Engineer: The target is a Bacillaceae transcriptional regulator with an XRE-family HTH domain, possibly one domain of the full protein: MKPNPQLLFELGNQFKRHRIHQGATQKKIADKANIEVSYLSDIERGLKNPTYDVLVRISRALGTTFFTISKAVEDEVFHNDKRK

The starting binder is an antibody Fv: VH: QVQLTESGPGLVAPSQSLSITCTVSGFSLTSSYIHWVRQPPGKGLEWLVVIWYEGNTYYNSALKSRLSISKDNSKSQVFLKMNSLQTDDTAMYYCARLLTERYWGQGTTLTVSS VL: DIELTQSPATLSVTPGDSVSLSCRASQSIDSSLHWYQQKSHESPRLLIKYASRSISGIPSRFSGSGSGTDFTLSINSVETEDFGMYFCQQDLGKTNTFGGGTKLEIK

Here is the predicted structure of the unmutated complex.
């Protein structure tokens, strides 16, 4: 089964927003999360489907939790009541 | 169902302070972003402030010295305070969840008049 | 703060015309640009997210394009219900910003 592209895009976007919000470089966050900078870059662009462990490490490096990030991602991807 | 409802004083004299409450339902403040946005009569939207689910706050730089935002997660309420009101602060004030899902309150009108 | 400049300020059209609205950012915001419609006395309504992504329940005549600093909202065959204000919004930076708006009005 292929990864859901909307899910990966929104995940990457939430990580990027948190990083930019802190004024942090990709290098700084990747180092804290113990992953390659190029891997974080690909994740932020929605090009990778990281393991749960990597997701938790990135979230913690950003000063938050993957529990919180995943809620925001799911609210964006799967909440489709647009009529209000 | 997601809802946001603003409540505020309606009419305030110049130099006084504004306190507006946003009450939310259908989602948790522990995983959501809440924004305040205002719109003067006949004019565009002006973003004021956001409070992130972690409690971090970021303010419109032009208004930063007069604004504060806080929340009570257990009451599902977000509070906006603005000091030193002037007549040009007259506007409709909205609270909104403006991540990629967009839920706006109906707004509450603030009139600042002598 | 990142500034957004919308143009034109007013666009007068006849129903059935196709139009394009411009939003330009003062620095790159990648694709973190969202378009809203606001009719008189209503809260804003999201039309397009992330520059070009569709929203369920929004007519397909609305589409968005662009990345970086230059963004366009296109309305193919304007209908009478489309008249009103249109705003762009960015949320990449620490602060958010809205553009000044484009008023779409009947010629």
């Amino acid at each position: 089964m292929k990864p859901n592209p909307q899910l990966l895009f929104e995940l990457g976007n939430q990580f990027k927003r948190h990083r930019i919000h802190q004024g942090a470089t990709q290098k700084k966050i990747a180092d804290k999360a113990n992953i390659e900078v190029s891997y974080l870059s690909d994740i932020e662009r929605g090009l990778k489907n990281p393991t749960y462990d990597v997701l938790v490490r990135i979230s913690r490096a950003l000063g938050t939790t993957f529990f919180t990030i995943s809620k925001a991602v799911e609210d964006e991807v799967f909440h489709n009541d647009k009529r209000k | 169902q997601v809802q946001l409802t603003e409540s505020g004083p309606g009419l305030v004299a110049p130099s006084q302070s504004l306190s507006i409450t946003c009450t939310v339902s259908g989602f948790s403040l522990t995983s959501s972003y809440i924004h305040w946005v205002r719109q003067p009569p006949g004019k565009g939207l002006e973003w004021l402030v956001v409070i992130w689910y972690e409690g971090n706050t970021y303010y419109n730089s032009a208004l930063k010295s007069r604004l504060s935002i806080s929340k009570d997660n257990s009451k599902s309420q977000v509070f906006l305070k603005m000091n030193s009101l002037q007549t040009d602060d007259t506007a409709m004030y909205y609270c909104a969840r403006l991540l990629t899902e967009r839920y706006w309150g109906q707004g509450t009108t603030l009139t600042v008049s002598s | 703060d990142i500034e957004l400049t919308q143009s034109p300020a007013t666009l007068s059209v006849t129903p059935g015309d196709s139009v394009s609205l411009s939003c330009r950012a003062s620095q790159s915001i990648d694709s973190s640009l969202h378009w809203y419609q606001q009719k008189s006395h209503e809260s804003p309504r999201l039309l397009i997210k992330y520059a070009s992504r569709s929203i369920s329940g929004i007519p397909s005549r609305f589409s968005g394009s662009g990345s970086g600093t230059d963004f366009t909202l296109s309305i193919n065959s304007v209908e009478t219900e489309d008249f009103g204000m249109y705003f762009c919004q960015q949320d990449l930076g620490k602060t958010n910003t809205f553009g000044g708006g484009t008023k779409l009005e009947i010629k």

Where do they meet?

Analyst: Mostly on the target's helices. With each chain numbered sequentially, the light chain covers target F9, N13, K16, R17, I20 and H21, while the heavy chain reaches Q14, H18, H21 and residues from T64 to H79. Every structure here, and every gain, loss or tie, is computed rather than measured.

Engineer: Which way does affinity move with heavy-chain R to Q at position 102 and light-chain S to F at position 32?

Analyst: Upward, in the prediction, so this variant becomes the current lead. Heavy-chain Q102 removes a positive charge near target R17. Light-chain F32 lies against target N13, K16 and R17, where serine had no lasting contact, and light-chain D91 adds a backbone hydrogen bond to R17. Less repulsion and fuller packing could both contribute.

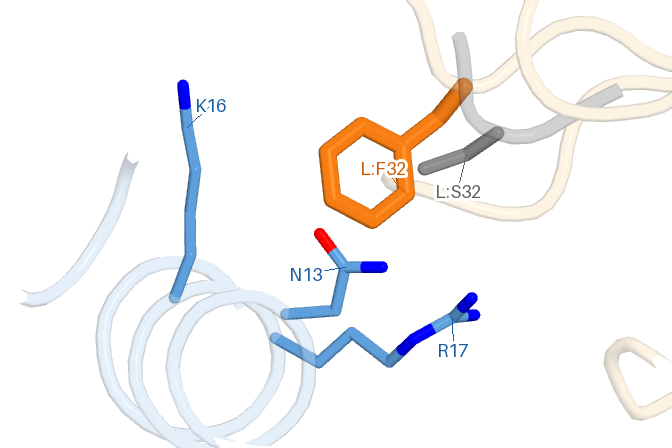
Light-chain S to F at position 32 beside target N13, K16 and R17, with the old side chain gray, the new one orange and target residues blue. The close-ups each come from a single predicted structure, whose polar contacts are dashed; the text goes by what most predictions agree on, which may be fewer bonds.

Engineer: What do heavy-chain Y to K at position 53 and Y to F at position 103, with light-chain K to P at position 94, do to affinity?

Analyst: Nothing meaningful; predicted affinity holds steady, and the current lead stays. In a shifted pose, heavy-chain K53 trades contacts with target Q14, T68 and A72 for a salt bridge to D75, but sits near positive K71. Heavy-chain S31 loses target K71 and D75, light-chain P94 loses H21, and heavy-chain F103 gives up a faint touch on H79. Gains and losses may cancel.

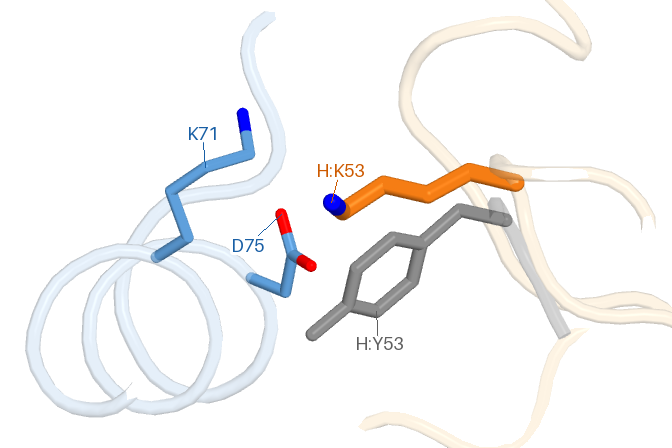
Heavy-chain Y to K at position 53 near target K71 and D75, with the old binder laid onto the new pose.

Engineer: Verdict on heavy-chain Y to S at position 58, with light-chain R to K at position 53 and D to E at position 91?

Analyst: Strongly detrimental, as modelled, with no reliable pose. In the current lead, heavy-chain Y58 rests on target H21, light-chain R53 on F9, and light-chain D91 pairs with R17. Glutamate keeps the charge but may be too long, though any of these edits could be responsible.

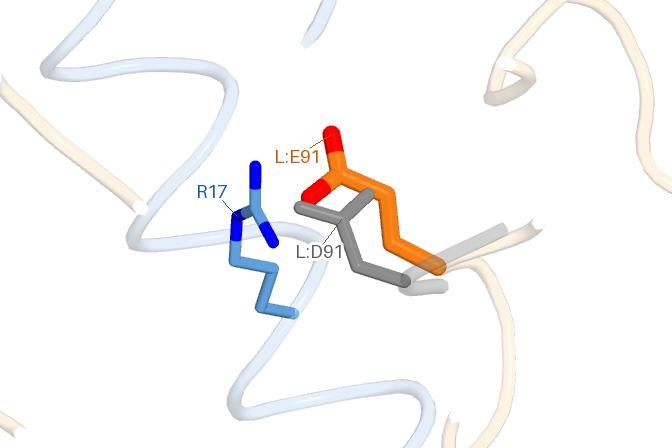
Light-chain D to E at position 91 near target R17, with the variant laid onto the earlier pose.

Engineer: Predict the direction for light-chain Y to F at position 50 and R to Y at position 53.

Analyst: Sharply downward for predicted affinity, and the pose is uncertain. Phenylalanine lacks the hydroxyl with which light-chain Y50 hydrogen-bonds to target N13 and R17. That is a plausible cost, but inseparable from replacing light-chain R53 against target F9.

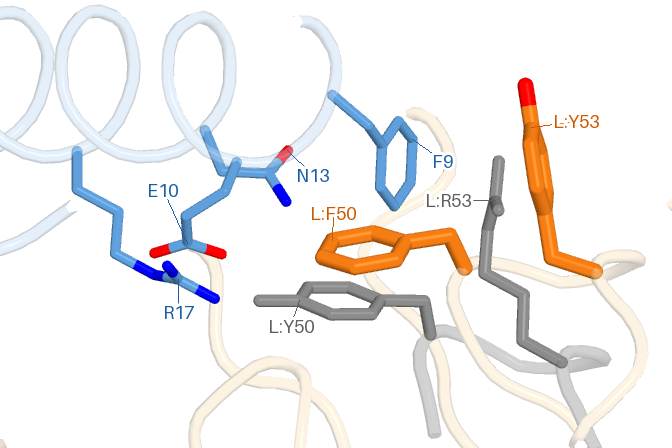
Light-chain Y to F at position 50 and R to Y at position 53, with target F9, E10, N13 and R17.

Engineer: What does heavy-chain L to I at position 99 do to affinity?

Analyst: Raises it, by the prediction, making this the current lead. Leucine lay against target E76, whereas isoleucine meets R17. Branching nearer the backbone may fit this space better, even though heavy-chain T100 loses a hydrogen bond to target E10.

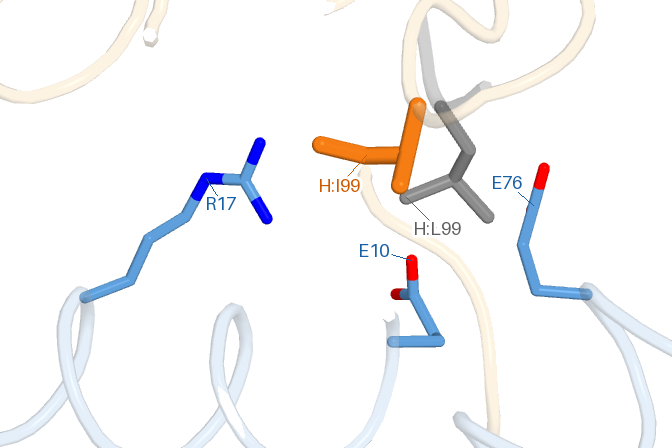
Heavy-chain L to I at position 99, with target E10, R17 and E76.

Engineer: Verdict on heavy-chain T to S at position 100, with light-chain D to V at position 30 and F to P at position 32?

Analyst: Predicted to be very detrimental, without a dependable pose. The edits remove the charge that pairs light-chain D30 with target K16, the light-chain F32 ring, and a methyl from heavy-chain T100, which sits against target E76. Each loss could matter.

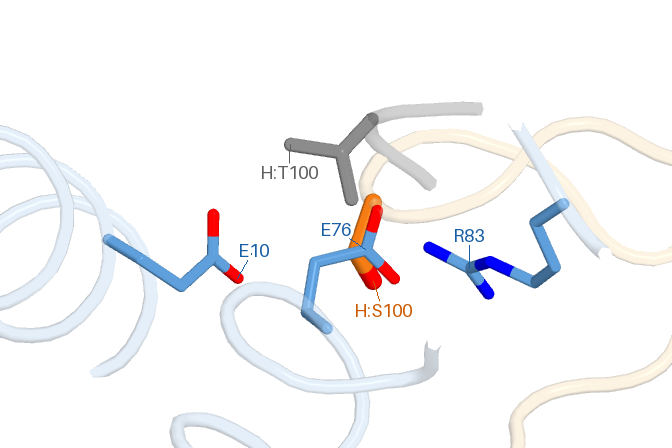
Heavy-chain T to S at position 100 near target E10, E76 and R83, with the variant laid onto the earlier pose.

Engineer: Which way does heavy-chain Y to F at position 53 shift affinity?

Analyst: Downward; it is expected to drop. The ring still contacts target H18, T68 and A72, but its hydrogen bond to Q14 disappears, and heavy-chain R97 loses its salt bridge to target E76. The hydroxyl seems useful in this pose.

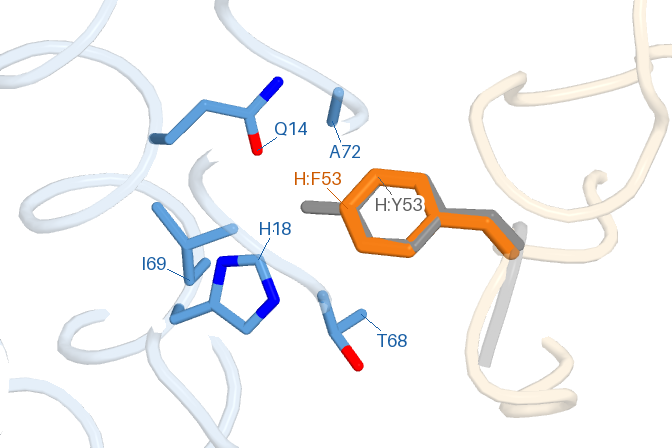
Heavy-chain Y to F at position 53, with target Q14, H18, T68 and A72.

Engineer: What do heavy-chain G to Y at position 26 and F to I at position 27, with light-chain L to A at position 92, do?

Analyst: They lower predicted affinity greatly and leave the pose unresolved. Light-chain L92 covered target K16 and I20, probably beyond alanine's reach. The heavy-chain residues only grazed target H79, but replacing them might reshape their loop.

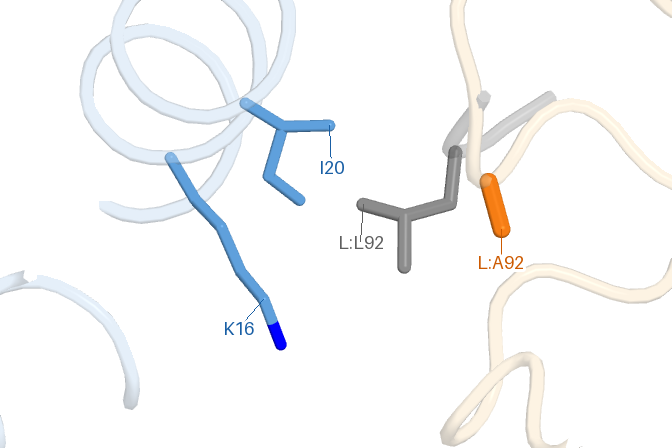
Light-chain L to A at position 92, with target K16 and I20.

Engineer: Verdict on heavy-chain Y to S at position 58 and R to N at position 97?

Analyst: Highly detrimental in the prediction, with no trustworthy pose. Serine removes the ring against target H21, and neutral asparagine cannot keep the salt bridge to E76. Both variants with heavy-chain S58 fare badly, though neither isolates it.

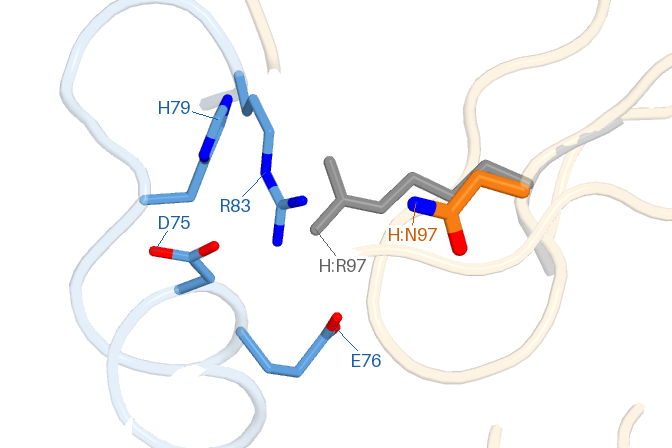
Heavy-chain R to N at position 97 near target D75, E76, H79 and R83, with the variant laid onto the earlier pose.

Engineer: Predict the direction for heavy-chain Y to F at position 53 and Y to V at position 103, with light-chain R to Y at position 53.

Analyst: Steeply downward for computed affinity, and no clear pose emerges. Heavy-chain F53 already carries a cost alone. Disturbing light-chain R53 on target F9 may add to it, as may replacing heavy-chain Y103, although that only brushed target R83.

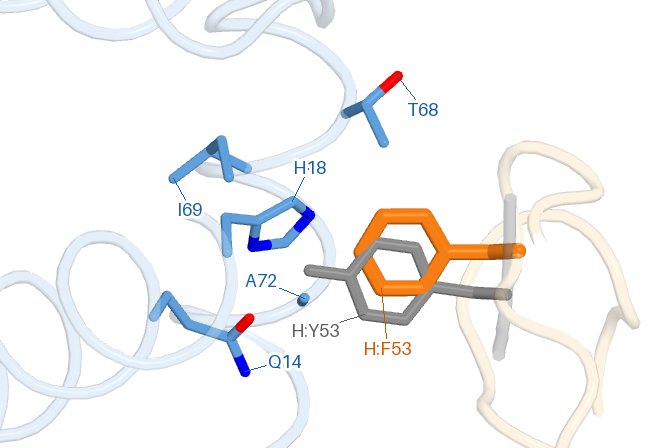
Heavy-chain Y to F at position 53 among target Q14, H18, T68 and A72.

Engineer: What do light-chain Y to L at position 50 and L to I at position 92 do to affinity?

Analyst: Lower it substantially, as modelled, with the pose in doubt. Leucine offers neither tyrosine's flat ring against target F9 nor its hydrogen bonds to N13 and R17. Isoleucine may also fit less well against target K16 and I20.

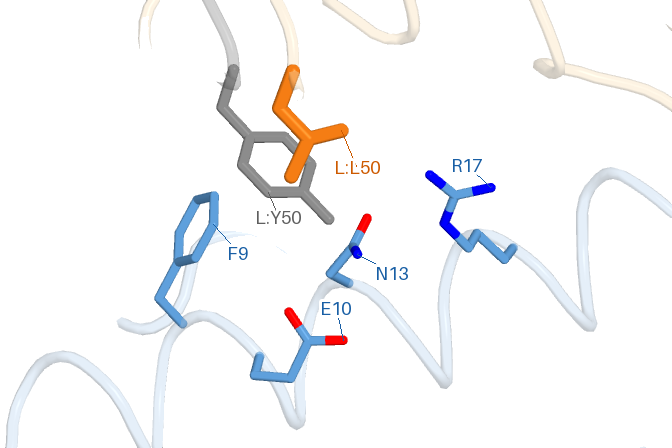
Light-chain Y to L at position 50, with target F9, E10, N13 and R17.

Engineer: Verdict on heavy-chain E to S at position 101 and light-chain L to G at position 92?

Analyst: Detrimental, by the prediction. Heavy-chain S101 keeps the backbone hydrogen bond to target E76, but light-chain G92 loses K16 and hardly reaches I20. Lost packing is a plausible cause, alongside the broken salt bridge between heavy-chain R97 and target E76.

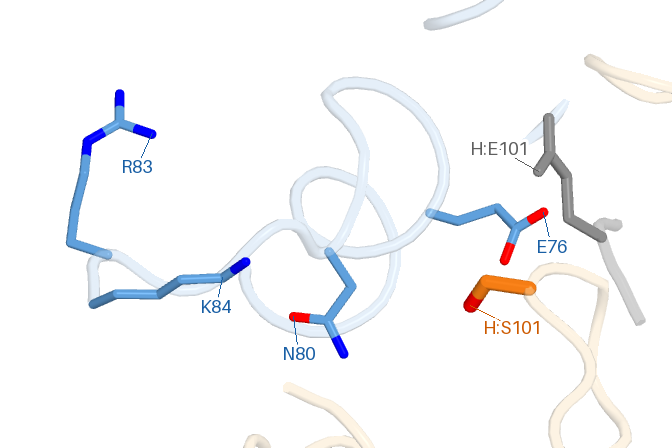
Heavy-chain E to S at position 101, with target E76, N80, R83 and K84.

Engineer: Where does affinity go with heavy-chain Y to F at position 33 and light-chain Y to W at position 50?

Analyst: Far downward, as computed, with no settled pose. Both edits remove hydrogen-bonding hydroxyls: heavy-chain Y33 bonded to target Q14, and light-chain Y50 to N13 and R17. Tryptophan may also crowd the site.

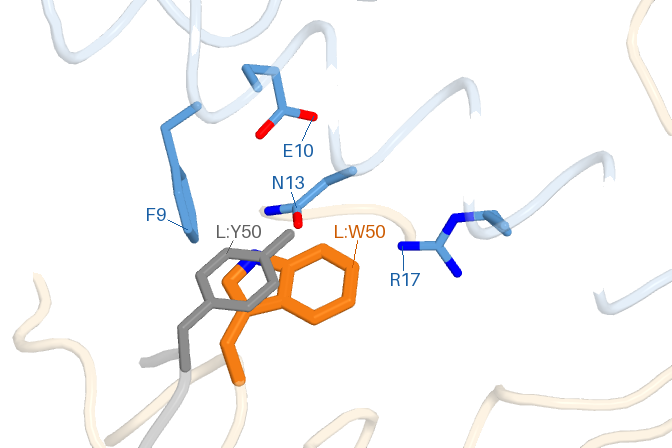
Light-chain Y to W at position 50, with target F9, E10, N13 and R17.

Engineer: What does light-chain D to Y at position 30 do?

Analyst: It lowers predicted affinity sharply, and the variant cannot be placed reliably. Aspartate formed a salt bridge with target K16, which a bulky neutral ring cannot do. This lone edit suggests that the position favors a small acidic side chain.

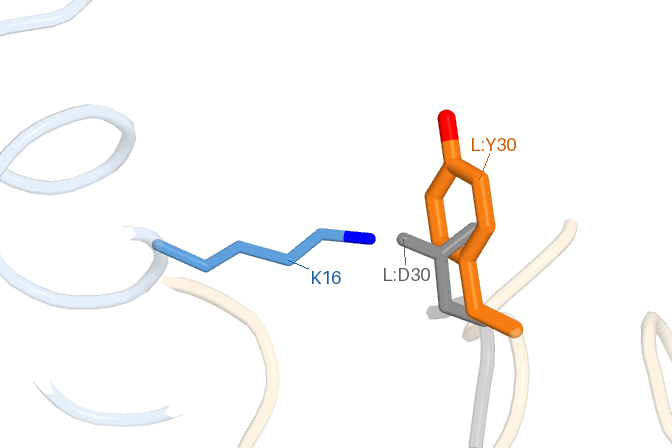
Light-chain D to Y at position 30, with target K16.

Engineer: Verdict on heavy-chain Y to F at position 53 and L to R at position 98, with light-chain K to L at position 94?

Analyst: Strongly beneficial in the prediction, and all three enter the current lead. The pose shifts. Heavy-chain R98 pairs with target E76, where leucine had no stable partner. Light-chain L94 spreads over target R17, H18 and H21, where lysine met only H21. Heavy-chain F53 leaves target Q14 and rests on T68 and K71. Since it was unfavorable alone, its companions or the new pose probably compensate.

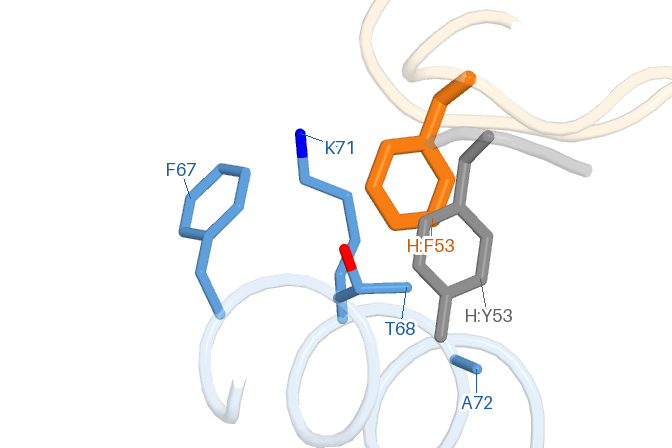
Heavy-chain Y to F at position 53 near target F67, T68, K71 and A72, with the old binder laid onto the new pose.

Engineer: Predict the direction for heavy-chain G to M at position 26 and E to M at position 101.

Analyst: Upward; affinity is expected to rise, and both join the current lead. Their own contacts do not explain it: position 26 skims the target's tail before and after, and position 101 holds no lasting contact. The benefit may be indirect, as heavy-chain F27 now meets target D81 and heavy-chain Y33 meets D75.

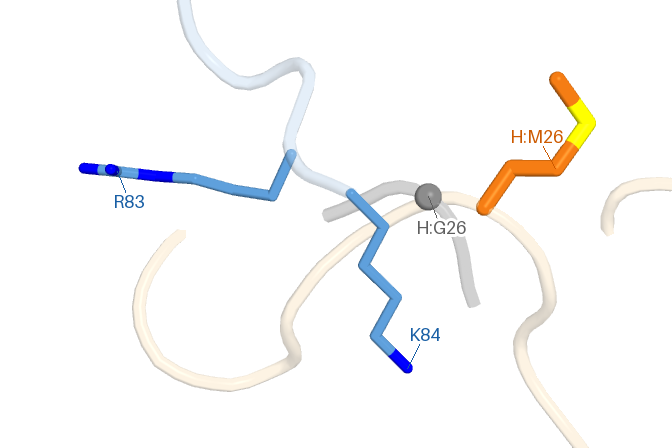
Heavy-chain G to M at position 26, with target R83 and K84.

Engineer: What do light-chain D to L at position 30 and F to S at position 32 do to affinity?

Analyst: Lower it greatly, as predicted. Leucine touches target K16 but loses the salt bridge, and serine only grazes N13 where the ring covered N13, K16 and R17. Light-chain Y50 also loses target R17, suggesting that these neighbors support one another.

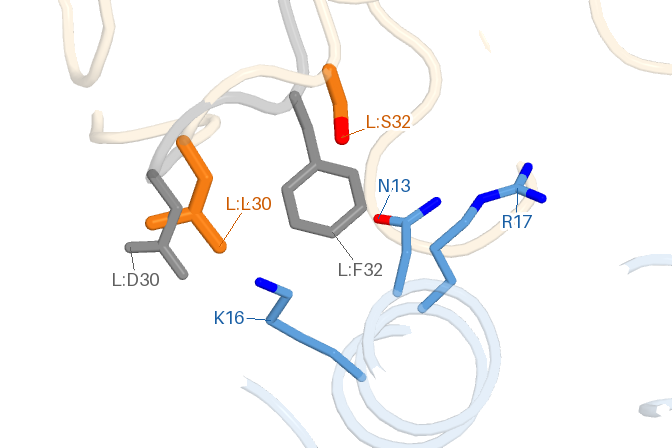
Light-chain F to S at position 32 and D to L at position 30, with target N13, K16 and R17.

Engineer: Which design is best overall?

Analyst: The current lead, predicted to bind far better than the start, with a confidently modelled interface: VH: QVQLTESGPGLVAPSQSLSITCTVSMFSLTSSYIHWVRQPPGKGLEWLVVIWFEGNTYYNSALKSRLSISKDNSKSQVFLKMNSLQTDDTAMYYCARRITMQYWGQGTTLTVSS VL: DIELTQSPATLSVTPGDSVSLSCRASQSIDSFLHWYQQKSHESPRLLIKYASRSISGIPSRFSGSGSGTDFTLSINSVETEDFGMYFCQQDLGLTNTFGGGTKLEIK

It carries heavy-chain M26, F53, R98, I99, M101 and Q102, and light-chain F32 and L94.

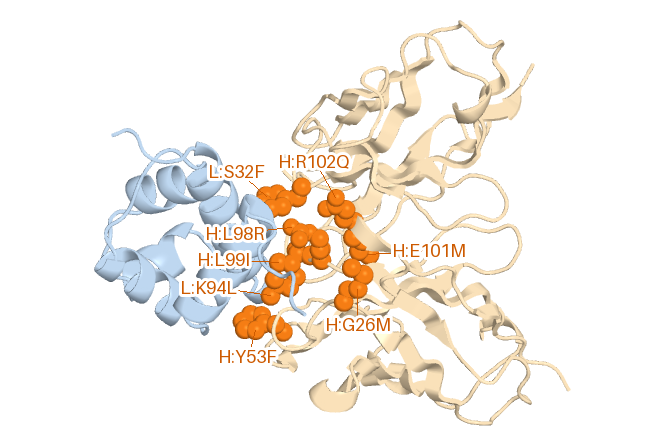
The final complex, with the target pale blue, the binder pale orange and side chains that differ from the start as orange spheres.

Engineer: What does this target want from a binder?

Analyst: The predictions favor acids and rings around target K16 and R17: light-chain D30 and D91 for salt bridges, F32 for packing, and Y50 for both packing and hydrogen bonds. Light-chain L92 and L94 and heavy-chain Y58 cover the target from K16 to H21, while light-chain R53 lies on target F9.

Heavy-chain W52, F53 and I99 supply hydrophobic surface around target T68 and A72. The target's acidic stretch appears to suit positive partners: in the final model, heavy-chain R97 and R98 pair with target D81, and light-chain K49 with E76.

The predictions disfavor replacing light-chain D30 or Y50 and shrinking light-chain F32, light-chain L92 or heavy-chain Y58, although among these only D30 is edited alone. They also caution against dropping a hydrogen-bonding hydroxyl, as at heavy-chain position 53, unless other edits offer something in return.